An aspartate on a loop of the target, an endonuclease/exonuclease/phosphatase domain-containing protein from Ancylostomatidae, forms a salt bridge with the starting antibody Fv. The site also includes the strand leading into that loop and a helical stretch bearing a methionine. All structures and effects on binding described here are computed predictions, not measurements.

Target sequence: MMTICAFNARTLASEASIEDLMVQARKTRYDVIGLTETRRHRPLNATFDTGEELFLGTCDSRGVGGVGVLVNTNLAMNIDSFEQLTTRIGRLRLRRCGSMPALTVFVAYAPTSS

Starting Fv: VH: EVQLQQSGPVLVKPGASVKISCKASGYTFNDYHMHWVRQSNGKSLEWIGRIYPEKGLTSYKHNFKDKASLTVDKSSSTAYMELHSLTSEDSAVYYCARGTFRYWGQGTTLTVSS VL: QAVVTQESALTTSPGETVTLTCRSSTGAVTTGHSANWVQEKPDHLFTGLIAGTLPGFPGVPARFSGSLIGDKAALTITGAQTEDEAIYFCALKYNNVYVFGGGTKLTVL

In silico complex, binder last:
């Protein structure tokens, strides 16, 4: 059974905000966390000491949006790709491994103030 | 204090197998990947592979897939690397290293001599 | 097969700023390569300094910083000290595999 969560980060532009995310994620049972409103101007991919993989895309020129994913250590070796399709849509591909089928996870952000 | 204590130096003949140990203390062993790296003739470092102790998940550099086998004993917080079909080209110092390479063992000298 | 390239040797003086680089044969180094910087001091004493673009590990002097400069990963030592004389390796991650560079011998005179 795979656990997929969604989380509105409000910002992941700073090292402190990323550290706060990781503290909260490690308290949560998850395999994949979809992240929205990351608000980064530059992409970031990180591998943590404990083996989690973080993929953060970019916001638009106004600082709006940005999507990403956090993949827990147990699935890190299954990652095929992460691609930000737009500032509001990300795609994570996981390859088949053992009893787990190949899987595509989409992360979508719909702004509330339109 | 984080410590990685490796087993002592080994002298073997070509064709033999050897098992090198890396006992961890000062942290939660299951939470971190353990890497294995070798250094030949005082210069180059070669990454061999890593293991995630909680699940026993492994990843190997392609040229080491048939040379090395990584295992753990979670109850003793000890990582193991077994090296197979040894040749003189496998003579090196072998290291375990935690996570993002922050902490290293003291090294295990392996000498393969006829 | 990816090759990771570092300067073979650099010389600096106490108080100077020096930058070591780490190049990938596959193209520009990105945050996805998770550049890790490792220090080797005499008698095979290895210590990790930097993981990617995250802050240096606790206990690592603040003078060490990691960055991406152009198409390379870089380790910058701001205000080098004589104790920084060492060999510095970078490791780049390609999928689930790491590749080490050849190391840079830093001399502090």
């Amino acid at each position: 059974m795979m656990t997929i969560c969604a989380f509105n980060a409000r910002t992941l532009a700073s090292e402190a905000s990323i550290e706060d995310l990781m503290v909260q994620a490690r308290k949560t049972r998850y395999d994949v966390i979809g992240l929205t409103e990351t608000r980064r101007h530059r992409p970031l991919n990180a591998t943590f000491d404990t083996g989690e993989e973080l993929f953060l895309g970019t916001c638009d020129s106004r600082g709006v949006g940005g999507v990403g994913v956090l993949v827990n250590t147990n699935l890190a070796m299954n990652i095929d790709s992460f691609e930000q399709l737009t500032t509001r849509i990300g795609r994570l591909r996981l390859r088949r491994c053992g009893s787990m089928p190949a899987l595509t996870v989409f992360v979508a952000y719909a702004p509330t103030s339109s | 204090e984080v410590q990685l204590q490796q087993s002592g130096p080994v002298l073997v003949k070509p064709g033999a197998s050897v098992k090198i140990s890396c006992k961890a203390s000062g942290y939660t062993f299951n939470d971190y990947h353990m890497h294995w790296v070798r250094q030949s003739n005082g210069k180059s470092l070669e990454w061999i592979g890593r293991i995630y102790p909680e699940k026993g998940l492994t990843s190997y550099k392609h040229n080491f897939k048939d040379k090395a086998s990584l295992t753990v004993d979670k109850s003793s917080s000890t990582a193991y690397m077994e090296l197979h079909s040894l040749t003189s080209e496998d003579s090196a110092v072998y290291y375990c290293a935690r996570g993002t390479f922050r902490y290293w063992g003291q090294g295990t000298t392996l000498t393969v001599s006829s | 097969q990816a090759v990771v390239t570092q300067e073979s040797a650099l010389t600096t003086s106490p108080g100077e700023t020096v930058t070591l680089t780490c190049r990938s044969s596959t193209g520009a180094v990105t945050t996805g390569h998770s550049a890790n910087w490792v220090q080797e001091k005499p008698d095979h004493l290895f210590t990790g300094l930097i993981a990617g673009t995250l802050p240096g590990f606790p206990g690592v002097p603040a003078r060490f910083s990691g960055s991406l400069i152009g198409d390379k990963a870089a380790l910058t030592i701001t205000g080098a000290q004589t104790e920084d004389e060492a060999i510095y390796f970078c490791a780049l991650k390609y999928n689930n595999v790491y590749v080490f560079g050849g190391g840079t011998k830093l001399t502090v005179l």

Numbering is sequential along each chain. Antibody residues are marked heavy-chain or light-chain; all others belong to the target.

## Round 1

Heavy-chain Y32T with light-chain T31H and N96W ranks far lower than the starting design, which remains the current lead. Originally, heavy-chain Tyr32 rests against Asp49 and Thr50, light-chain Thr31 against Leu44 and Asn45, and light-chain Asn96 against Met77. The variant cannot be placed reliably on the target, and no single change can be blamed.

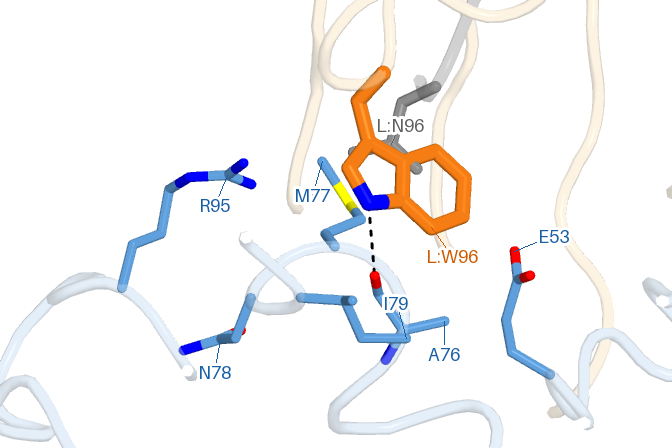
Light-chain N96W near target Met77 and Arg95, with the old side chain gray, the new one orange and target residues blue. Throughout, dashed lines are the polar contacts of just the one model drawn; the description keeps to bonds found in a majority of the models.

## Round 2

Combining heavy-chain H33R, L57I and G99L also ranks far lower. In the current lead, heavy-chain His33 meets Gly51 and Thr73, heavy-chain Leu57 meets Met77, and heavy-chain Gly99 grazes Asp49. The variant has no dependable binding geometry, leaving the cause unresolved.

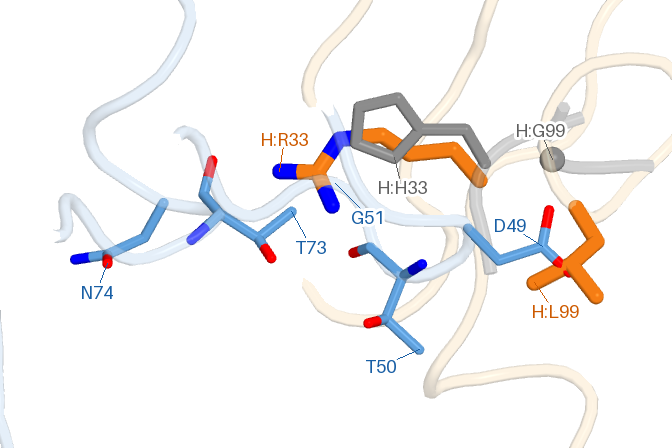
Heavy-chain H33R and G99L, overlaid on the earlier pose near target Asp49, Gly51 and Thr73.

## Round 3

With heavy-chain R98K alone, the design ranks far lower. This CDR-H3 arginine supplies the salt bridge to Asp49, and the lysine variant yields no trustworthy pose. Because both residues are positive, the result suggests that arginine's reach or its planar hydrogen-bonding group matters beyond charge.

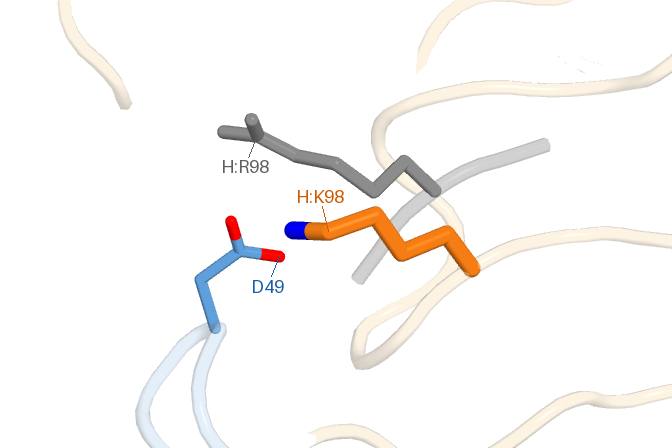
Heavy-chain R98K beside target Asp49.

## Round 4

Light-chain P55R and K93Y together rank far lower. Beforehand, light-chain Pro55 lies against Glu15, while light-chain Lys93 hydrogen-bonds to Thr47 and forms a salt bridge with Glu53. Losing that charge pair is a plausible cost, but the changes are not separated and the variant's placement is uncertain.

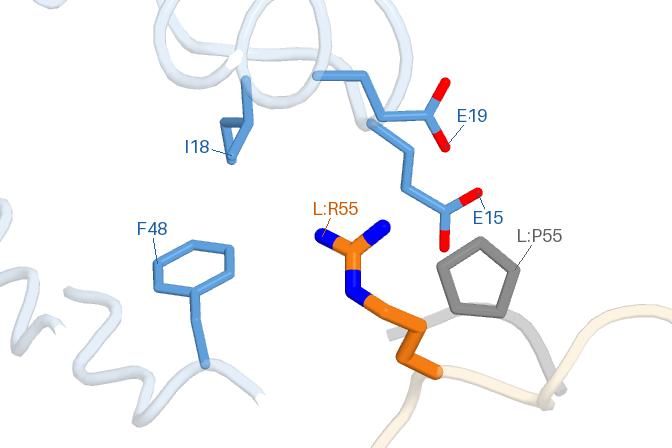
Light-chain P55R, superposed on the earlier pose near target Glu15 and Glu19.

## Round 5

Heavy-chain L57K with light-chain N95G ranks higher and becomes the current lead. Where leucine touched Met77, heavy-chain Lys57 hydrogen-bonds to Asn78 and the Asn74 backbone and rests against Cys97. A flexible chain ending in a hydrogen-bond donor appears suited to this polar rim. Light-chain position 95 has no persistent contact in either form, so the lysine is the likelier contributor, though it is not tested alone.

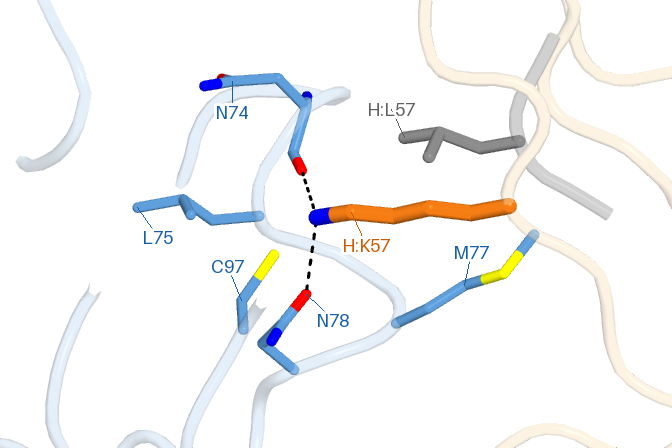
Heavy-chain L57K among target Asn74, Met77, Asn78 and Cys97.

## Round 6

A variant carrying heavy-chain Y52W and light-chain G32Y and S34G ranks lower. The tryptophan contacts Thr73 and Asn74, as its predecessor did, and light-chain Tyr32 reaches Phe55. However, the hydrogen bond from light-chain Ser34 to Thr47 disappears, and light-chain Leu54 leaves Phe48. These losses may outweigh the added aromatic contact.

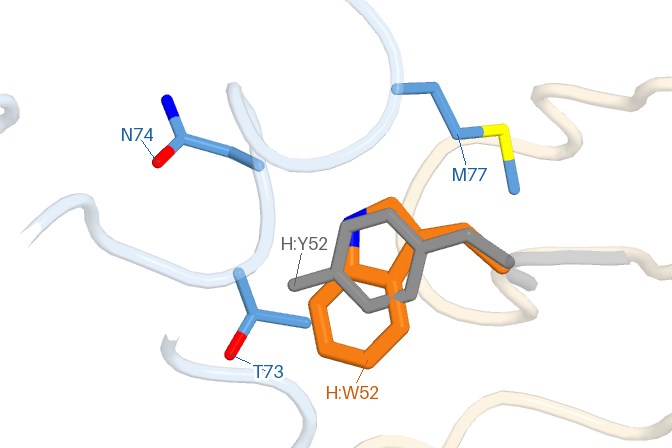
Heavy-chain Y52W beside target Thr73 and Asn74.

## Round 7

On its own, light-chain T31L ranks far lower. The threonine contacts Leu44 and Asn45 and hydrogen-bonds to the Asn45 backbone. Leucine adds contact with Pro43 but lacks the hydroxyl, and that bond is lost, as is the one between light-chain Ser34 and Thr47. In this setting, the extra nonpolar contact apparently fails to compensate.

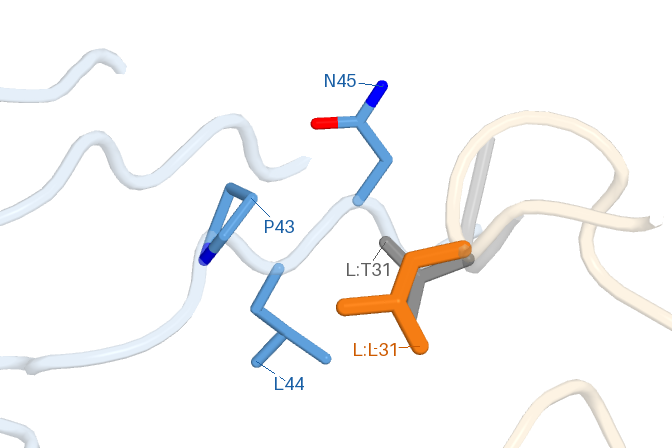
Light-chain T31L beside target Pro43, Leu44 and Asn45.

## Round 8

Heavy-chain T100N ranks higher and is carried forward. The threonine touches Thr47 and hydrogen-bonds to Asp49 through both backbone and side chain. Asparagine keeps the backbone bond while directing its side chain to the Thr47 backbone; elsewhere, heavy-chain His33 loses contact with Met77. The gain could reflect either the new bond or removal of threonine's branched side chain.

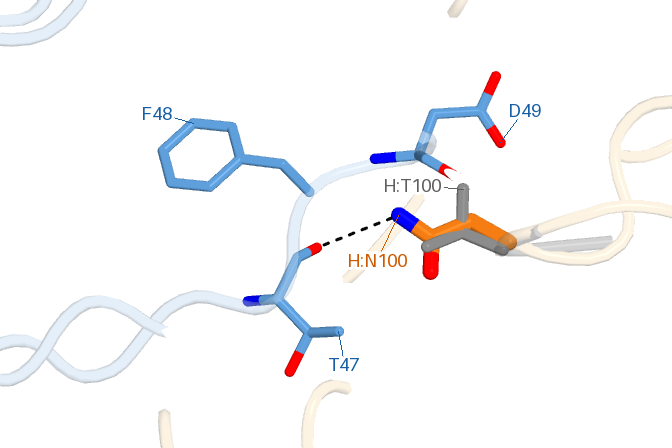
Heavy-chain T100N near target Thr47, Phe48 and Asp49.

## Round 9

Light-chain T31L, H33I and F57K together rank higher, and all three enter the current lead. Light-chain Leu31 now sits among Pro43, Leu44, Phe55, Leu56 and Phe82, and its own backbone hydrogen-bonds to Asn45. Light-chain Ile33 only brushes Asn45, where histidine had no stable contact, and light-chain Lys57 gives up phenylalanine's marginal contact with Asp49. Heavy-chain His33 regains Met77 and bonds to the Thr73 backbone, while light-chain Ser34 gains contact with Asn45.

The same leucine fares badly in round 7. The accompanying changes, or heavy-chain Asn100 acquired since, may allow it to reach the hydrophobic patch.

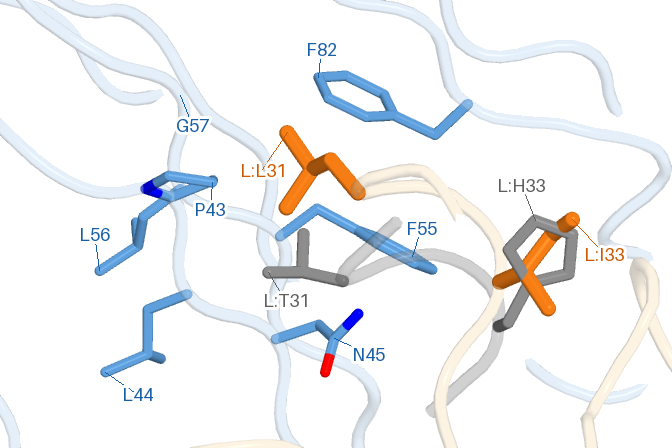
Light-chain T31L and H33I near target Leu44, Asn45, Phe55 and Phe82, with the old binder overlaid on the new pose.

## Round 10

With light-chain A51L and N96F, the design ranks lower. Light-chain Ala51, a framework residue, pairs backbone to backbone with Thr47. In the variant this pairing disappears, along with the bonds from light-chain Thr53 to Asn45 and the contact of light-chain Leu31 with Leu44, suggesting that added bulk disturbs alignment along the target strand. Light-chain Phe96 retains Ile79 and Arg95 but loses Met77, so either change could be responsible. Light-chain Pro55 gains contact with Glu19, evidently without offsetting the losses.

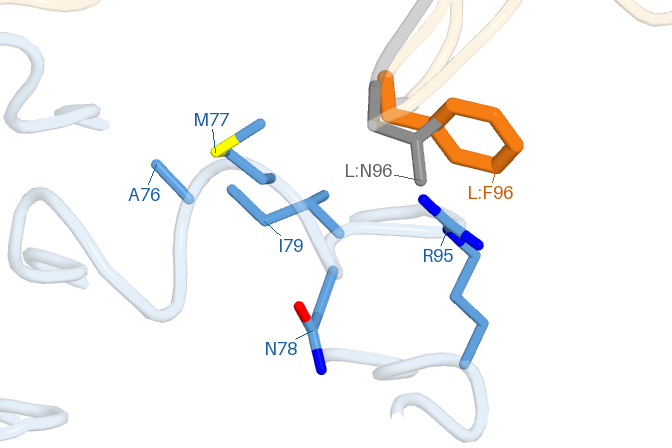
Light-chain N96F near target Met77, Ile79 and Arg95.

## Round 11

Heavy-chain K57R and S59L plus light-chain I33R rank far lower. Heavy-chain Arg57 keeps the bonds to Asn78 and the Asn74 backbone but loses lysine's other bond to Asn74 and its packing against Met77 and Cys97. Heavy-chain Leu59 meets Met77 more fully than serine, and light-chain position 33 stays peripheral. Heavy-chain His33 and light-chain Asn96 lose their bonds to Thr73 and Ile79, respectively, suggesting a wider shift that cannot be assigned to one change.

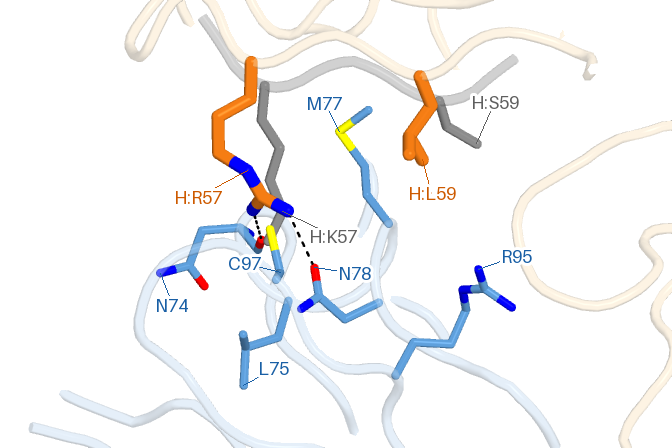
Heavy-chain K57R and S59L around target Asn74, Met77 and Asn78.

## Round 12

Heavy-chain N100A ranks about level with the current lead, which keeps asparagine. Alanine gives up the hydrogen bonds to Thr47 and Asp49 and the contact with Phe48, and only skims the target. Those interactions therefore seem dispensable here, and round 8 may owe more to removing threonine than to adding an amide.

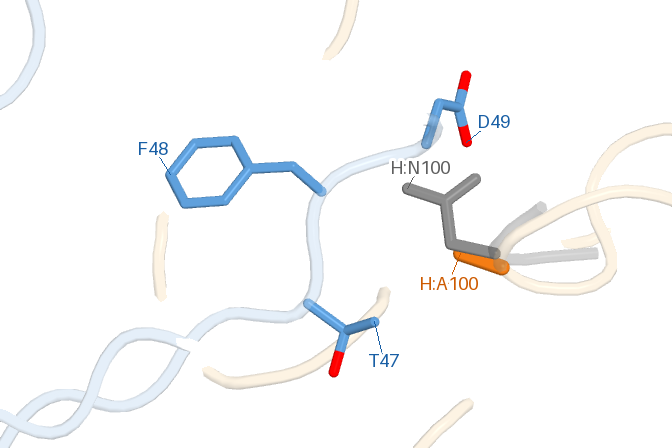
Heavy-chain N100A near target Thr47, Phe48 and Asp49.

## Round 13

The single change light-chain G32A ranks far lower. Glycine lightly contacts Phe55 and Phe82, whereas alanine grazes Asn45. Light-chain Ser34 loses Asn45, and light-chain Asn96 loses its backbone pairing with Ile79. Glycine may permit a loop shape or close approach that a side chain hinders, which is also compatible with round 6.

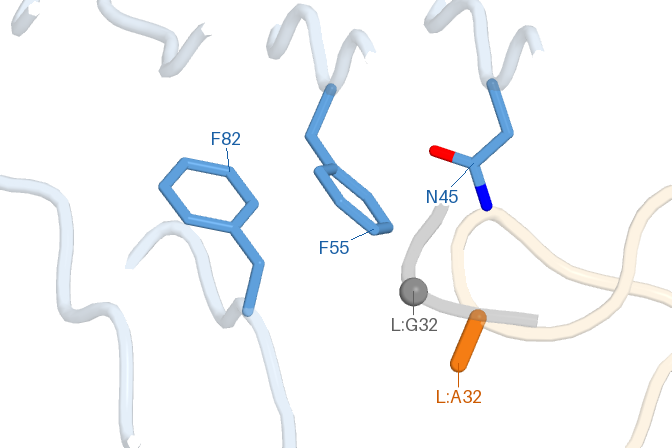
Light-chain G32A near target Asn45, Phe55 and Phe82.

## Round 14

After heavy-chain G99Y, the design ranks far lower. Glycine scarcely meets the target, while tyrosine contacts Thr47, Asp49 and Gly51 and hydrogen-bonds to Glu53; light-chain Lys57 also gains a salt bridge to Asp49. Yet heavy-chain Asn100 loses its hold on Asp49, and heavy-chain His33 its bond to Thr73. The ring seems to gain its contacts by displacing the existing arrangement.

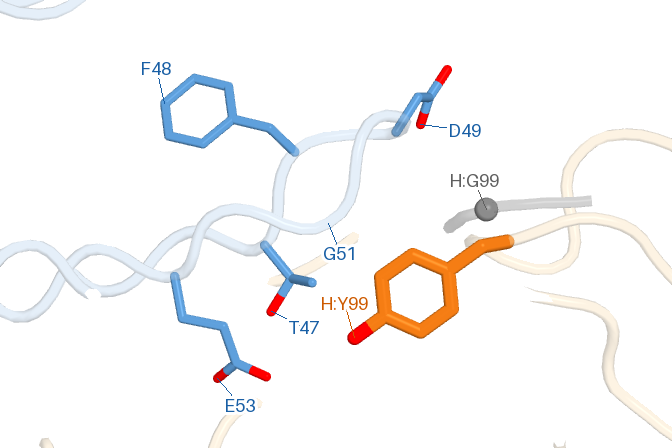
Heavy-chain G99Y among target Thr47, Asp49, Gly51 and Glu53.

## Round 15

Heavy-chain G99R likewise ranks far lower. Although it puts a positive charge where glycine bordered Asp49, no reliable complex emerges. Together with the leucine and tyrosine variants, this suggests little room for a large side chain here.

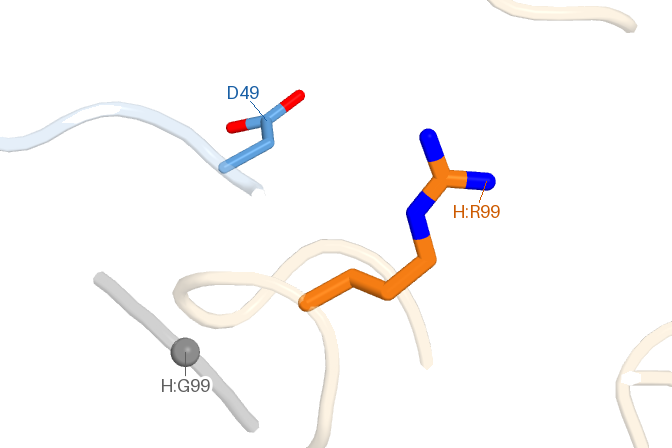
Heavy-chain G99R beside target Asp49.

## Final design

The best design is that of round 9, which ranks far higher than the start and has a confidently predicted interface. It carries heavy-chain L57K and T100N and light-chain T31L, H33I, F57K and N95G.

Final Fv: VH: EVQLQQSGPVLVKPGASVKISCKASGYTFNDYHMHWVRQSNGKSLEWIGRIYPEKGKTSYKHNFKDKASLTVDKSSSTAYMELHSLTSEDSAVYYCARGNFRYWGQGTTLTVSS VL: QAVVTQESALTTSPGETVTLTCRSSTGAVTLGISANWVQEKPDHLFTGLIAGTLPGKPGVPARFSGSLIGDKAALTITGAQTEDEAIYFCALKYGNVYVFGGGTKLTVL

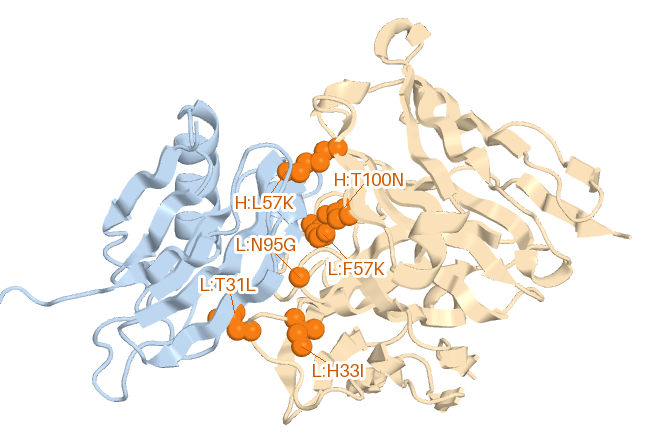
The final complex, with the target pale blue, the binder pale orange and side chains that differ from the start as orange spheres.

## What the predictions favor

At Asp49, the predictions favor heavy-chain Arg98 for the salt bridge, with heavy-chain Gly99 beside it and asparagine or alanine at heavy-chain position 100. Around Asn74, Met77 and Asn78, the preferred design uses side chains that both pack and hydrogen-bond: heavy-chain His33, heavy-chain Lys57 and light-chain Asn96.

Along the target strand, light-chain Ala51 and light-chain Thr53 provide backbone pairing, while light-chain Lys93 complements nearby Glu53. Light-chain Leu31, next to light-chain Gly32, is favored only in the setting where it reaches the Phe55, Leu56 and Phe82 patch.

The predictions disfavor lysine at heavy-chain position 98, bulk at heavy-chain position 99 and even a methyl group at light-chain position 32. More generally, larger side chains tend to rank lower when their new contacts come at the expense of neighboring backbone hydrogen bonds.